User: I want to learn what makes a minibinder better against gamma-glutamylcyclotransferase from Orbiculariae. Here are the two chains.
Target sequence: MSFLYFAYGSNMLTQRMHINCPSALFKCIGELKDFRLSSTDFAHTWKGGVATILESKNDSVCGVVWEISKDHEEKLDIQEKGYQPLILPIETELFGKLDCKVYQKLVPKEEIDLVSYIYKKVCVQGAKEHGLPLQYIKKLEAIQDNNYKGPIEVPIKIDF
Starting binder sequence: MSLAERVRRLISRDSEAVMELALRAVDRGLELVARGSSSSDSSSSEEELSELFRELNEALILMRKYGVPFSPEFAEAYYELDSYEGGDV

The predicted pose of the binder on its target:
Amino acid sequence: MSFLYFAYGSNMLTQRMHINCPSALFKCIGELKDFRLSSTDFAHTWKGGVATILESKNDSVCGVVWEISKDHEEKLDIQEKGYQPLILPIETELFGKLDCKVYQKLVPKEEIDLVSYIYKKVCVQGAKEHGLPLQYIKKLEAIQDNNYKGPIEVPIKIDF
Amino acid sequence: MSLAERVRRLISRDSEAVMELALRAVDRGLELVARGSSSSDSSSSEEELSELFRELNEALILMRKYGVPFSPEFAEAYYELDSYEGGDV
């Protein structure tokens, strides 16, 4: 048995996704309508803010739809402490609307915390790896970061 | 009895007790984080932290559903805990 998961942050990168969910298989890219990307709560793991989504009419968030074994759902929930799981419709070119598990920050701060350079680089690399729209990738690259380039506590290898 | 079960029993009748339970859970989490950074027994603390967060998330979802506002003291402690243990999506 499997479930669908929509990733819009560091979990877009296969290397990151597979740390706790090695069963994750890329299904397609998708778009979450009427939300916008934000970064807020500082994470010591990344030395900067981390991604969330906020309701925002006429905005959208692009990301990766993963198909994951149910056996790994608990591990993913544990990885994503501080977020609430939701089921939201993701628009896809190949499959129409898919109901996917999506994480939104459970108690987000109002103030923006800048992502670290390394966190942004991971998100951009994941977006490029799966072929998100070029205009959206440019939008990610334009996000202001705090210039922190490492080290980080997540066991991934990223060449600068 | 789990934190989430305690919150479920109280949520409609005693929001102050619910907030106190939530704050105690967060304070325990911060205590575990402190032990993990300075103790050789970090794997035991990590397991307890994982269970604590599972319980806390369930409780917080209920509190949000029932409109229980977060006290400033709770919010401050929670954001500190989240900074050490939160995810990255």
How does the starting design sit?

Model: One caution first: the structures and binding outcomes here are all computed estimates, and none has been measured. In the model, the binder uses helix 3, helix 4 and its C-terminal tail. On helix 3, L60, I61 and N57 lie against target L106, and F53 against target K81. F70, Y78 and Y79 cover target V107. On helix 4, D82 forms a salt bridge with target K105, though target D41 is a nearby like charge, and S83 and Y84 meet target H44. In the tail, D88 forms a salt bridge with target R16 and hydrogen bonds with its neighbors, while V89 sits among target Y8, A51, Y83 and Y103.

User: Take a variant with three helix 3 mutations, S50R, R54L and L60E. What happens?

Model: The modelled interface deteriorates sharply, so the starting design stays the current lead. The prediction no longer gives a reliable placement, so no new contacts can be read. Before, L60 rests on target L106, while S50 and R54 have only marginal contacts. A likely contributor is the charge that L60E puts beside a greasy leucine, but the three mutations aren't separated.

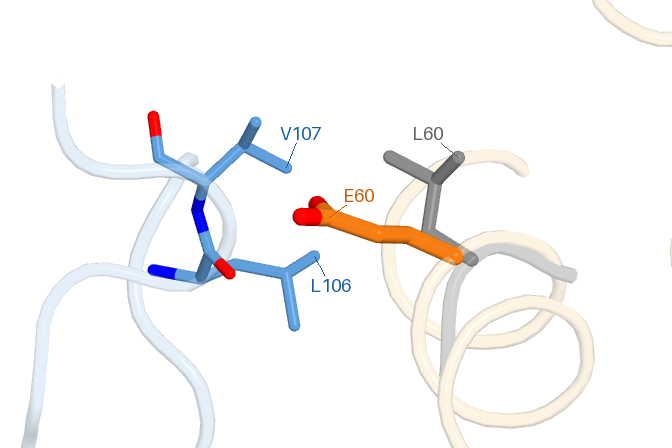
Close-up of L60E laid onto the earlier design's pose, with the old side chain gray, the new one orange, and target L106 and V107 blue. The close-ups each come from a single predicted structure, whose polar contacts are dashed; only those that persist from model to model count as bonds in the text.

User: What about R54K alone? R54 has slight contact with target E74 and I78.

Model: Predicted binding is essentially unchanged, and the mutation is not kept. K54 forms a salt bridge with target E74. Since arginine and lysine are both positively charged, the swap probably changes little at this edge of the interface.

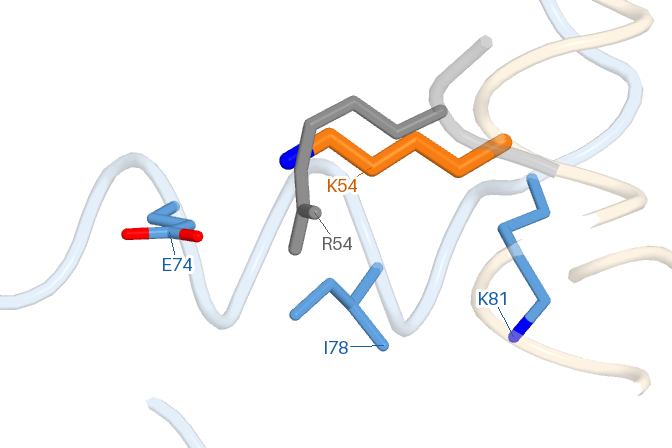
Close-up of R54K with target E74, I78 and K81.

User: Next, E85Q on helix 4, where E85 sits lightly near target K81?

Model: The modelled interface holds level, so the lead stays put. Q85 rests against target K81, and its side chain hydrogen-bonds to the backbone of target G82. Meanwhile G87 loses its backbone pairing with target K81, and V89 loses contact with target E80. The local gains may simply be offset by those losses in the tail.

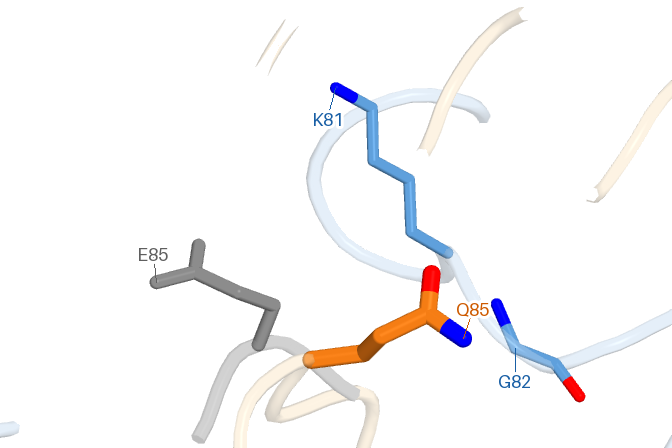
Close-up of E85Q with target K81 and G82.

User: Now two helix 4 tyrosines: Y78D and Y84F together. Y78 covers target V107, and Y84 touches target H44.

Model: This variant is expected to be a much weaker binder, and the lead is unchanged. No dependable pose remains to show what replaces the old contacts. Aspartate is small and charged, a poor substitute for an aromatic ring over valine, so Y78D is a plausible culprit. Y84F travels with it, however, and its own effect is unknown.

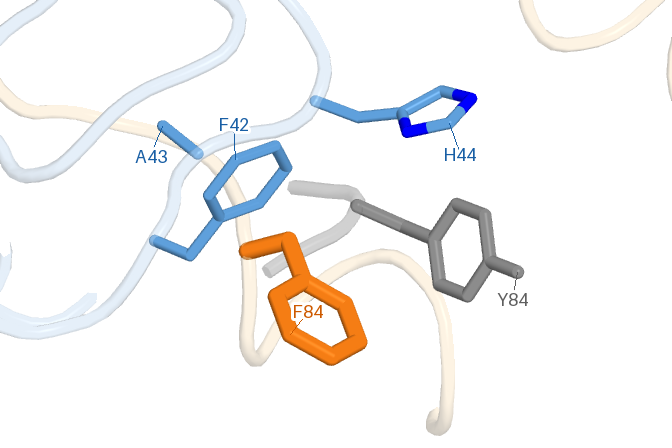
Close-up of Y84F with target F42, A43 and H44.

User: And R64S, S83T and G87Q in one variant?

Model: It is predicted to weaken binding severely, so none of the three is adopted. S64 keeps only a light touch on target Q84, where R64 also reached Q104, K105 and L106. T83 keeps its backbone pairing with target H44 but loses a further hydrogen bond to it. Q87 gains contact with target Q79 and K81, yet neighboring D88 loses hydrogen bonds to target S10, Q79 and E80. Crowding from the larger residue 87 could disturb the tail, though the blame can't be assigned.

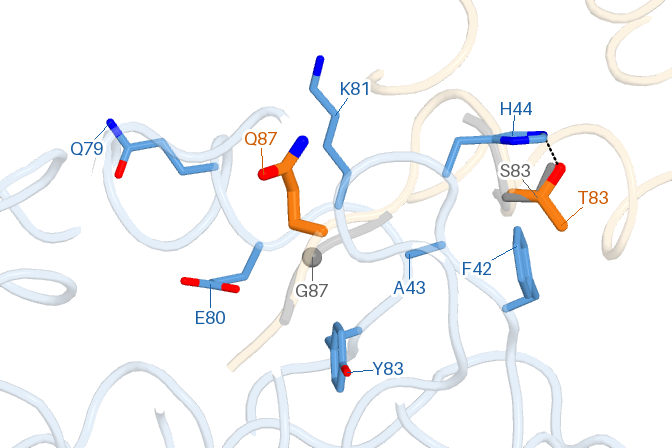
Close-up of G87Q and S83T with target F42, A43, H44, Q79, E80, K81 and Y83.

User: How about D82N, S83L and G87E?

Model: Again the modelled interface deteriorates greatly, and the lead stands. The binder can't be placed with confidence. What is at stake is clear from the lead: D82's salt bridge with target K105, S83's hydrogen bonds with target H44, and G87's backbone pairing with target K81. D82N removes the charge that pairs with K105, which may hurt, but the variant doesn't isolate it.

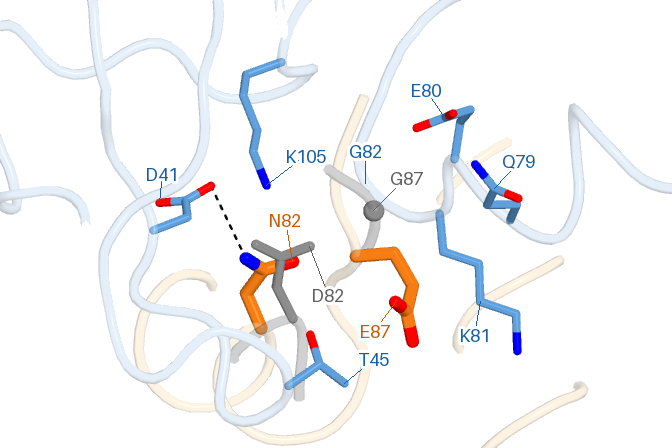
Close-up of G87E and D82N with target D41, T45, Q79, E80, K81, G82 and K105.

User: Then L60I, F70L and E85Y, which keep 60 and 70 hydrophobic?

Model: Predicted strength barely moves, so these mutations are left out. I60 still covers target L106 and adds V107, L70 stays on V107, and Y85 lies against target K81. Y79 loses target P108. Keeping greasy side chains at 60 and 70 probably preserves the fit.

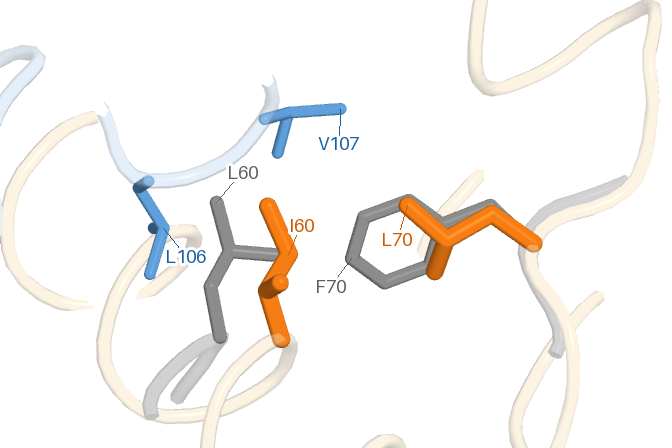
Close-up of L60I and F70L with target L106 and V107.

User: Try F70L again, now with R54S and R64K.

Model: This time the variant is predicted to strengthen binding, and all three mutations carry forward into a new current lead. L70 still covers target V107, K64 lightly touches target Q84 and L106, and S54 just reaches target K81. Nearby, S50 gains a hydrogen bond to K81. Shorter side chains at the rim may fit more easily, but the credit belongs to the trio as a whole.

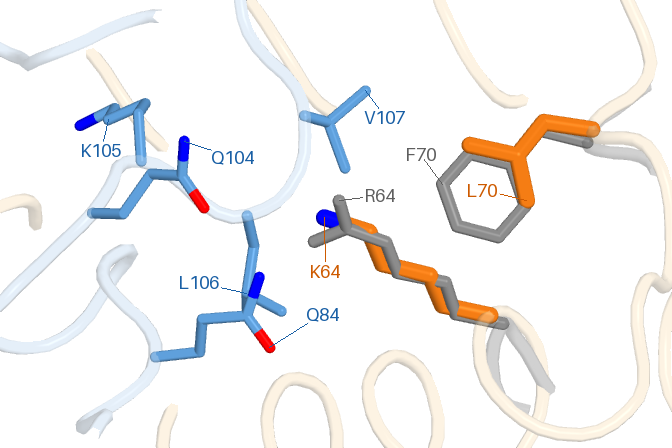
Close-up of R64K and F70L with target Q84, Q104, K105, L106 and V107.

User: On that lead, what does Y79R do? Y79 lies on target V107 and K109.

Model: No real change is predicted, so Y79 remains. R79 keeps both contacts, and its side chain hydrogen-bonds to the backbone of target V107 and P108. Elsewhere, I61 loses target L106. Arginine's long chain can plausibly cover V107 much as tyrosine does, even with the positive K109 close by.

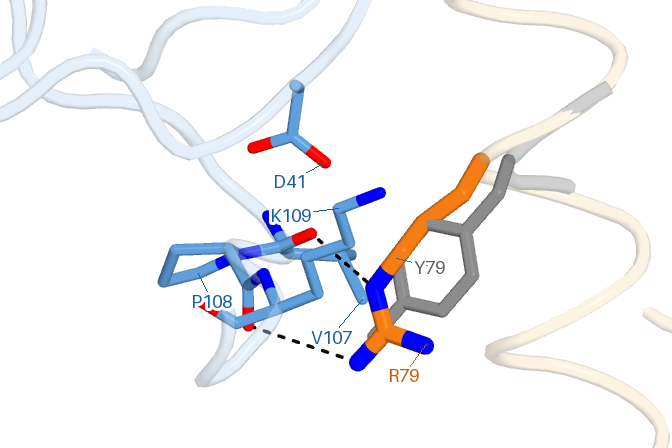
Close-up of Y79R with target D41, V107, P108 and K109.

User: And Y78F, which only removes a hydroxyl?

Model: The modelled interface improves, and F78 joins the current lead. The ring still covers target V107, and Y78 had no recorded hydrogen bond to lose. That suggests a purely nonpolar ring suits this greasy spot. N57 also gains a side-chain hydrogen bond to the backbone of target Y83, while S50 loses its bond to target K81.

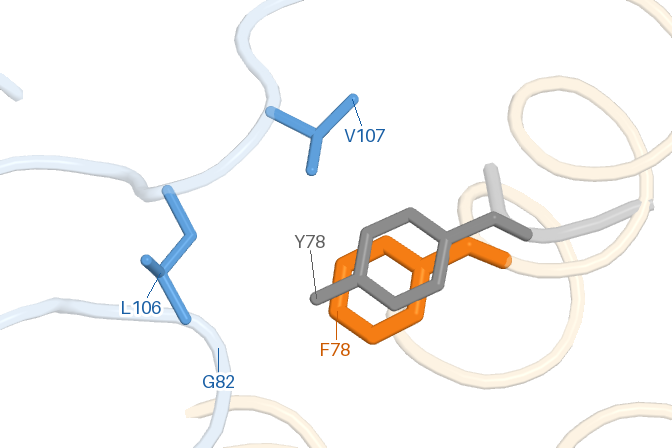
Close-up of Y78F with target G82, L106 and V107.

User: What about L60K with A75S? A75 has no steady contact with the target.

Model: This one is expected to be a far weaker binder, so the lead holds. The pose is no longer trustworthy. L60 is the residue of the two that touches the target, at L106, and lysine's charge is a likely poor match there. A75S can't be cleared, since it is never tried alone.

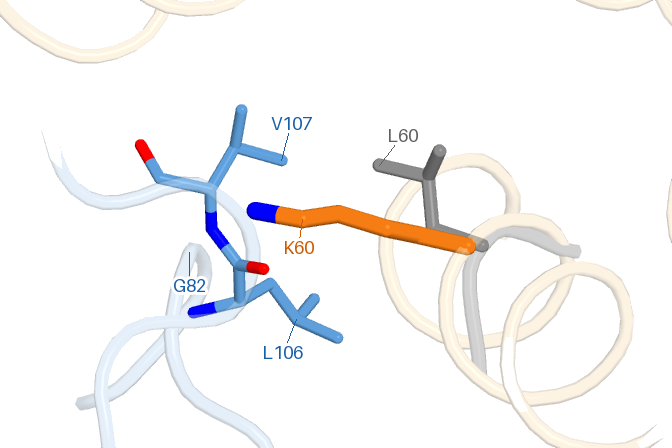
Close-up of L60K laid onto the earlier design's pose, with target G82, L106 and V107.

User: M19F is on helix 2, away from the target. Does it matter?

Model: It does: predicted binding weakens, and M19 stays. Neither side chain has a steady contact with the target, so the interface doesn't explain the result. The bulkier ring might disturb packing inside the binder, but that is only a guess.

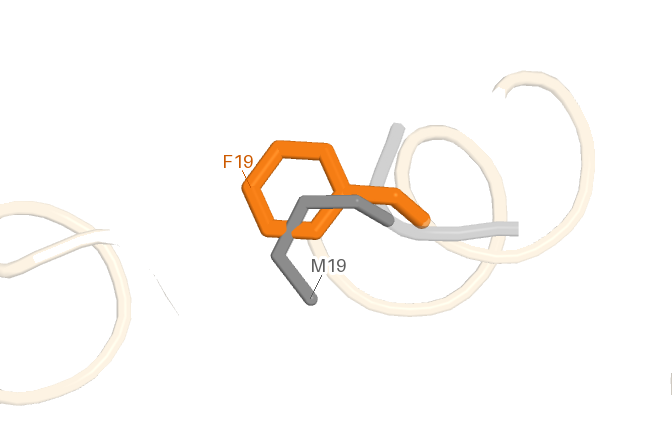
Close-up of M19F, with no target residue close enough to be drawn.

User: Back to helix 3: N57T? N57 touches target K81 and hydrogen-bonds to the backbone of target G82 and Y83.

Model: Predicted strength stays about where it was, and the mutation is not adopted. T57 keeps the hydrogen bond to the backbone of G82 but loses the one to Y83 and the contact with K81. S54 now rests on K81, which may compensate.

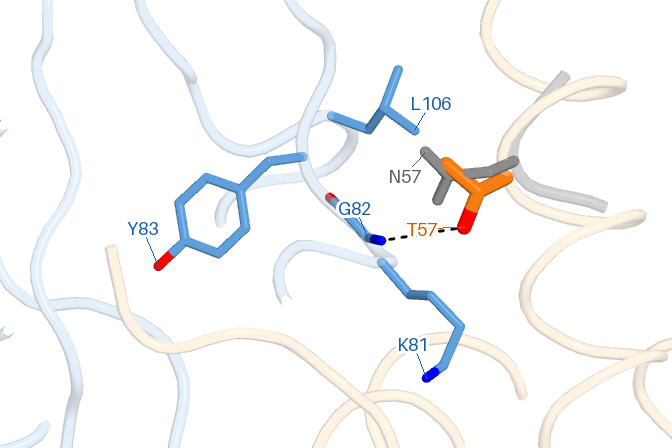
Close-up of N57T with target K81, G82, Y83 and L106.

User: Now S50H, I61L and K64E together?

Model: The variant is predicted to weaken binding, so the lead is kept. H50 finds target D77 and I78, but L61 retains only a faint touch on target Q84 and loses L106. E64 has no steady contact, whereas K64 lay against Q84. Losing contact at 61 and 64 probably outweighs the gain at 50, although the mutations aren't tested separately.

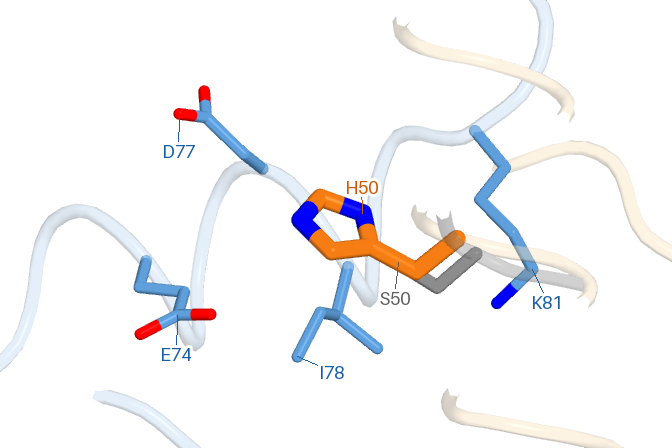
Close-up of S50H, with the old binder laid onto the new pose, and target E74, D77, I78 and K81.

User: And K64R, S83Q and G86S?

Model: The modelled interface deteriorates, and none is retained. Yet R64 hydrogen-bonds to the backbone of target L106, Q83 bonds to target H44, S86 bonds to target K105, and E85 forms a salt bridge with target K81. The contacts don't explain the decline. More polar contacts evidently don't guarantee a better prediction.

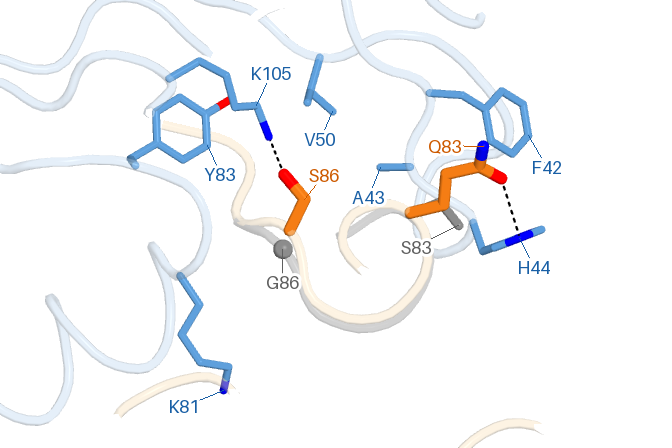
Close-up of S83Q and G86S with target F42, A43, H44, V50, K81, Y83 and K105.

User: What if N57T and Y79R are combined on the current lead?

Model: The pair is expected to be a stronger binder, and both mutations enter the current lead. T57 keeps its hydrogen bond to the backbone of target G82, and R79 stays on target V107 and K109. S54 gains K81, F78 gains G82, and K64 bonds to the backbone of L106. In exchange, L70 loses V107 and S83 loses F42. Each mutation alone was roughly neutral, Y79R on an earlier lead, so the benefit may depend on the combination.

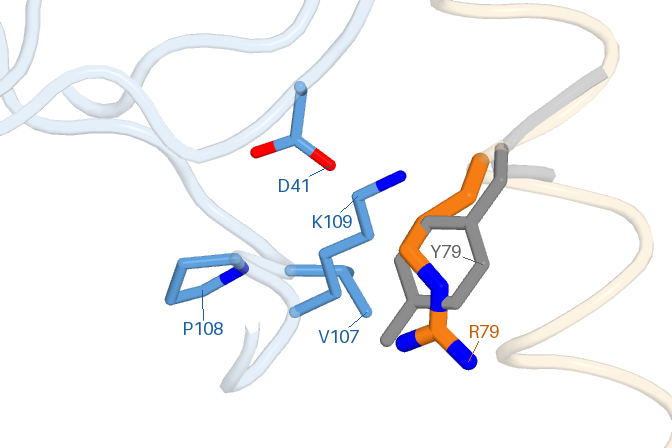
Close-up of Y79R with target D41, V107, P108 and K109.

User: F78 now touches target G82, L106 and V107. What does F78M do?

Model: It is predicted to weaken binding drastically, so F78 stays. M78 keeps V107 but loses G82 and L106, and S54 loses target K81. L60 and L70 both gain V107, without rescuing the prediction. Methionine is greasy too, so the flat aromatic ring itself seems to matter here.

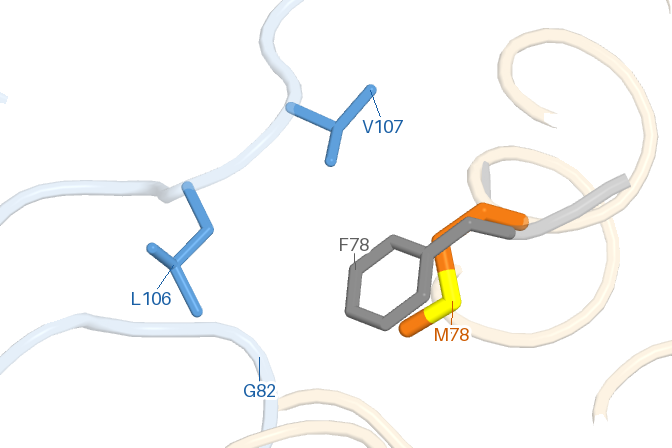
Close-up of F78M with target G82, L106 and V107.

User: And G86E with D88Y, in the tail?

Model: The modelled interface deteriorates badly, and the lead is unchanged. Y88 touches target R16, W46, Q79 and V154 but loses the salt bridge with R16 and the side-chain hydrogen bonds to S10, W46 and Q79. E86 reaches target T45 and W46, while F78 loses G82 and L106. Giving up the negative charge beside R16 is a likely cost, though G86E may share the blame.

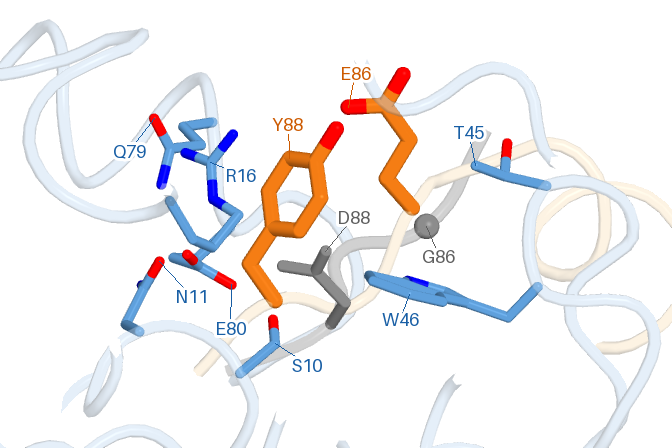
Close-up of D88Y and G86E with target S10, N11, R16, T45, W46, Q79 and E80.

User: So which design comes out on top, and what distinguishes it from the start?

Model: The best is the current lead, which carries R54S, N57T, R64K, F70L, Y78F and Y79R. It is expected to be a far stronger binder than the starting design.
Final binder sequence: MSLAERVRRLISRDSEAVMELALRAVDRGLELVARGSSSSDSSSSEEELSELFSELTEALILMKKYGVPLSPEFAEAFRELDSYEGGDV

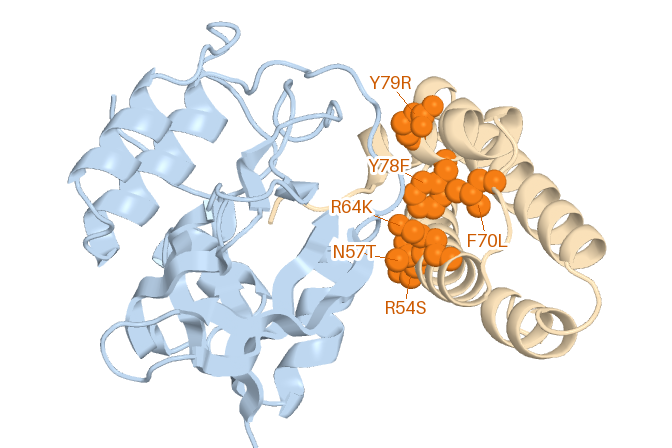
The whole final complex, with the target pale blue, the binder pale orange, and the side chains that differ from the start shown as orange spheres.

User: What, then, does this target want from a binder?

Model: The predictions favor a greasy center with a charged, well-ordered tail. Position 78 is the clearest lesson: it wants an aromatic ring over target V107 and L106, with phenylalanine ahead of tyrosine and methionine much worse. Position 60 favors leucine, or perhaps isoleucine. Both charged replacements there accompany large losses, though always alongside other mutations. Position 70 accepts phenylalanine or leucine.

Around that center, arginine at 79 and threonine at 57 are favored together, and lysine at 64 and serine at 54 belong to a successful group. In the tail, keep D88 for target R16, and keep G87, since both larger replacements appear in much weaker variants. Keep D82 for target K105 and S83 beside H44 as well; the evidence for all four comes only from combined mutations. Finally, avoid judging by contacts alone: M19F weakens the prediction without touching the target, and added polar contacts sometimes accompany a decline.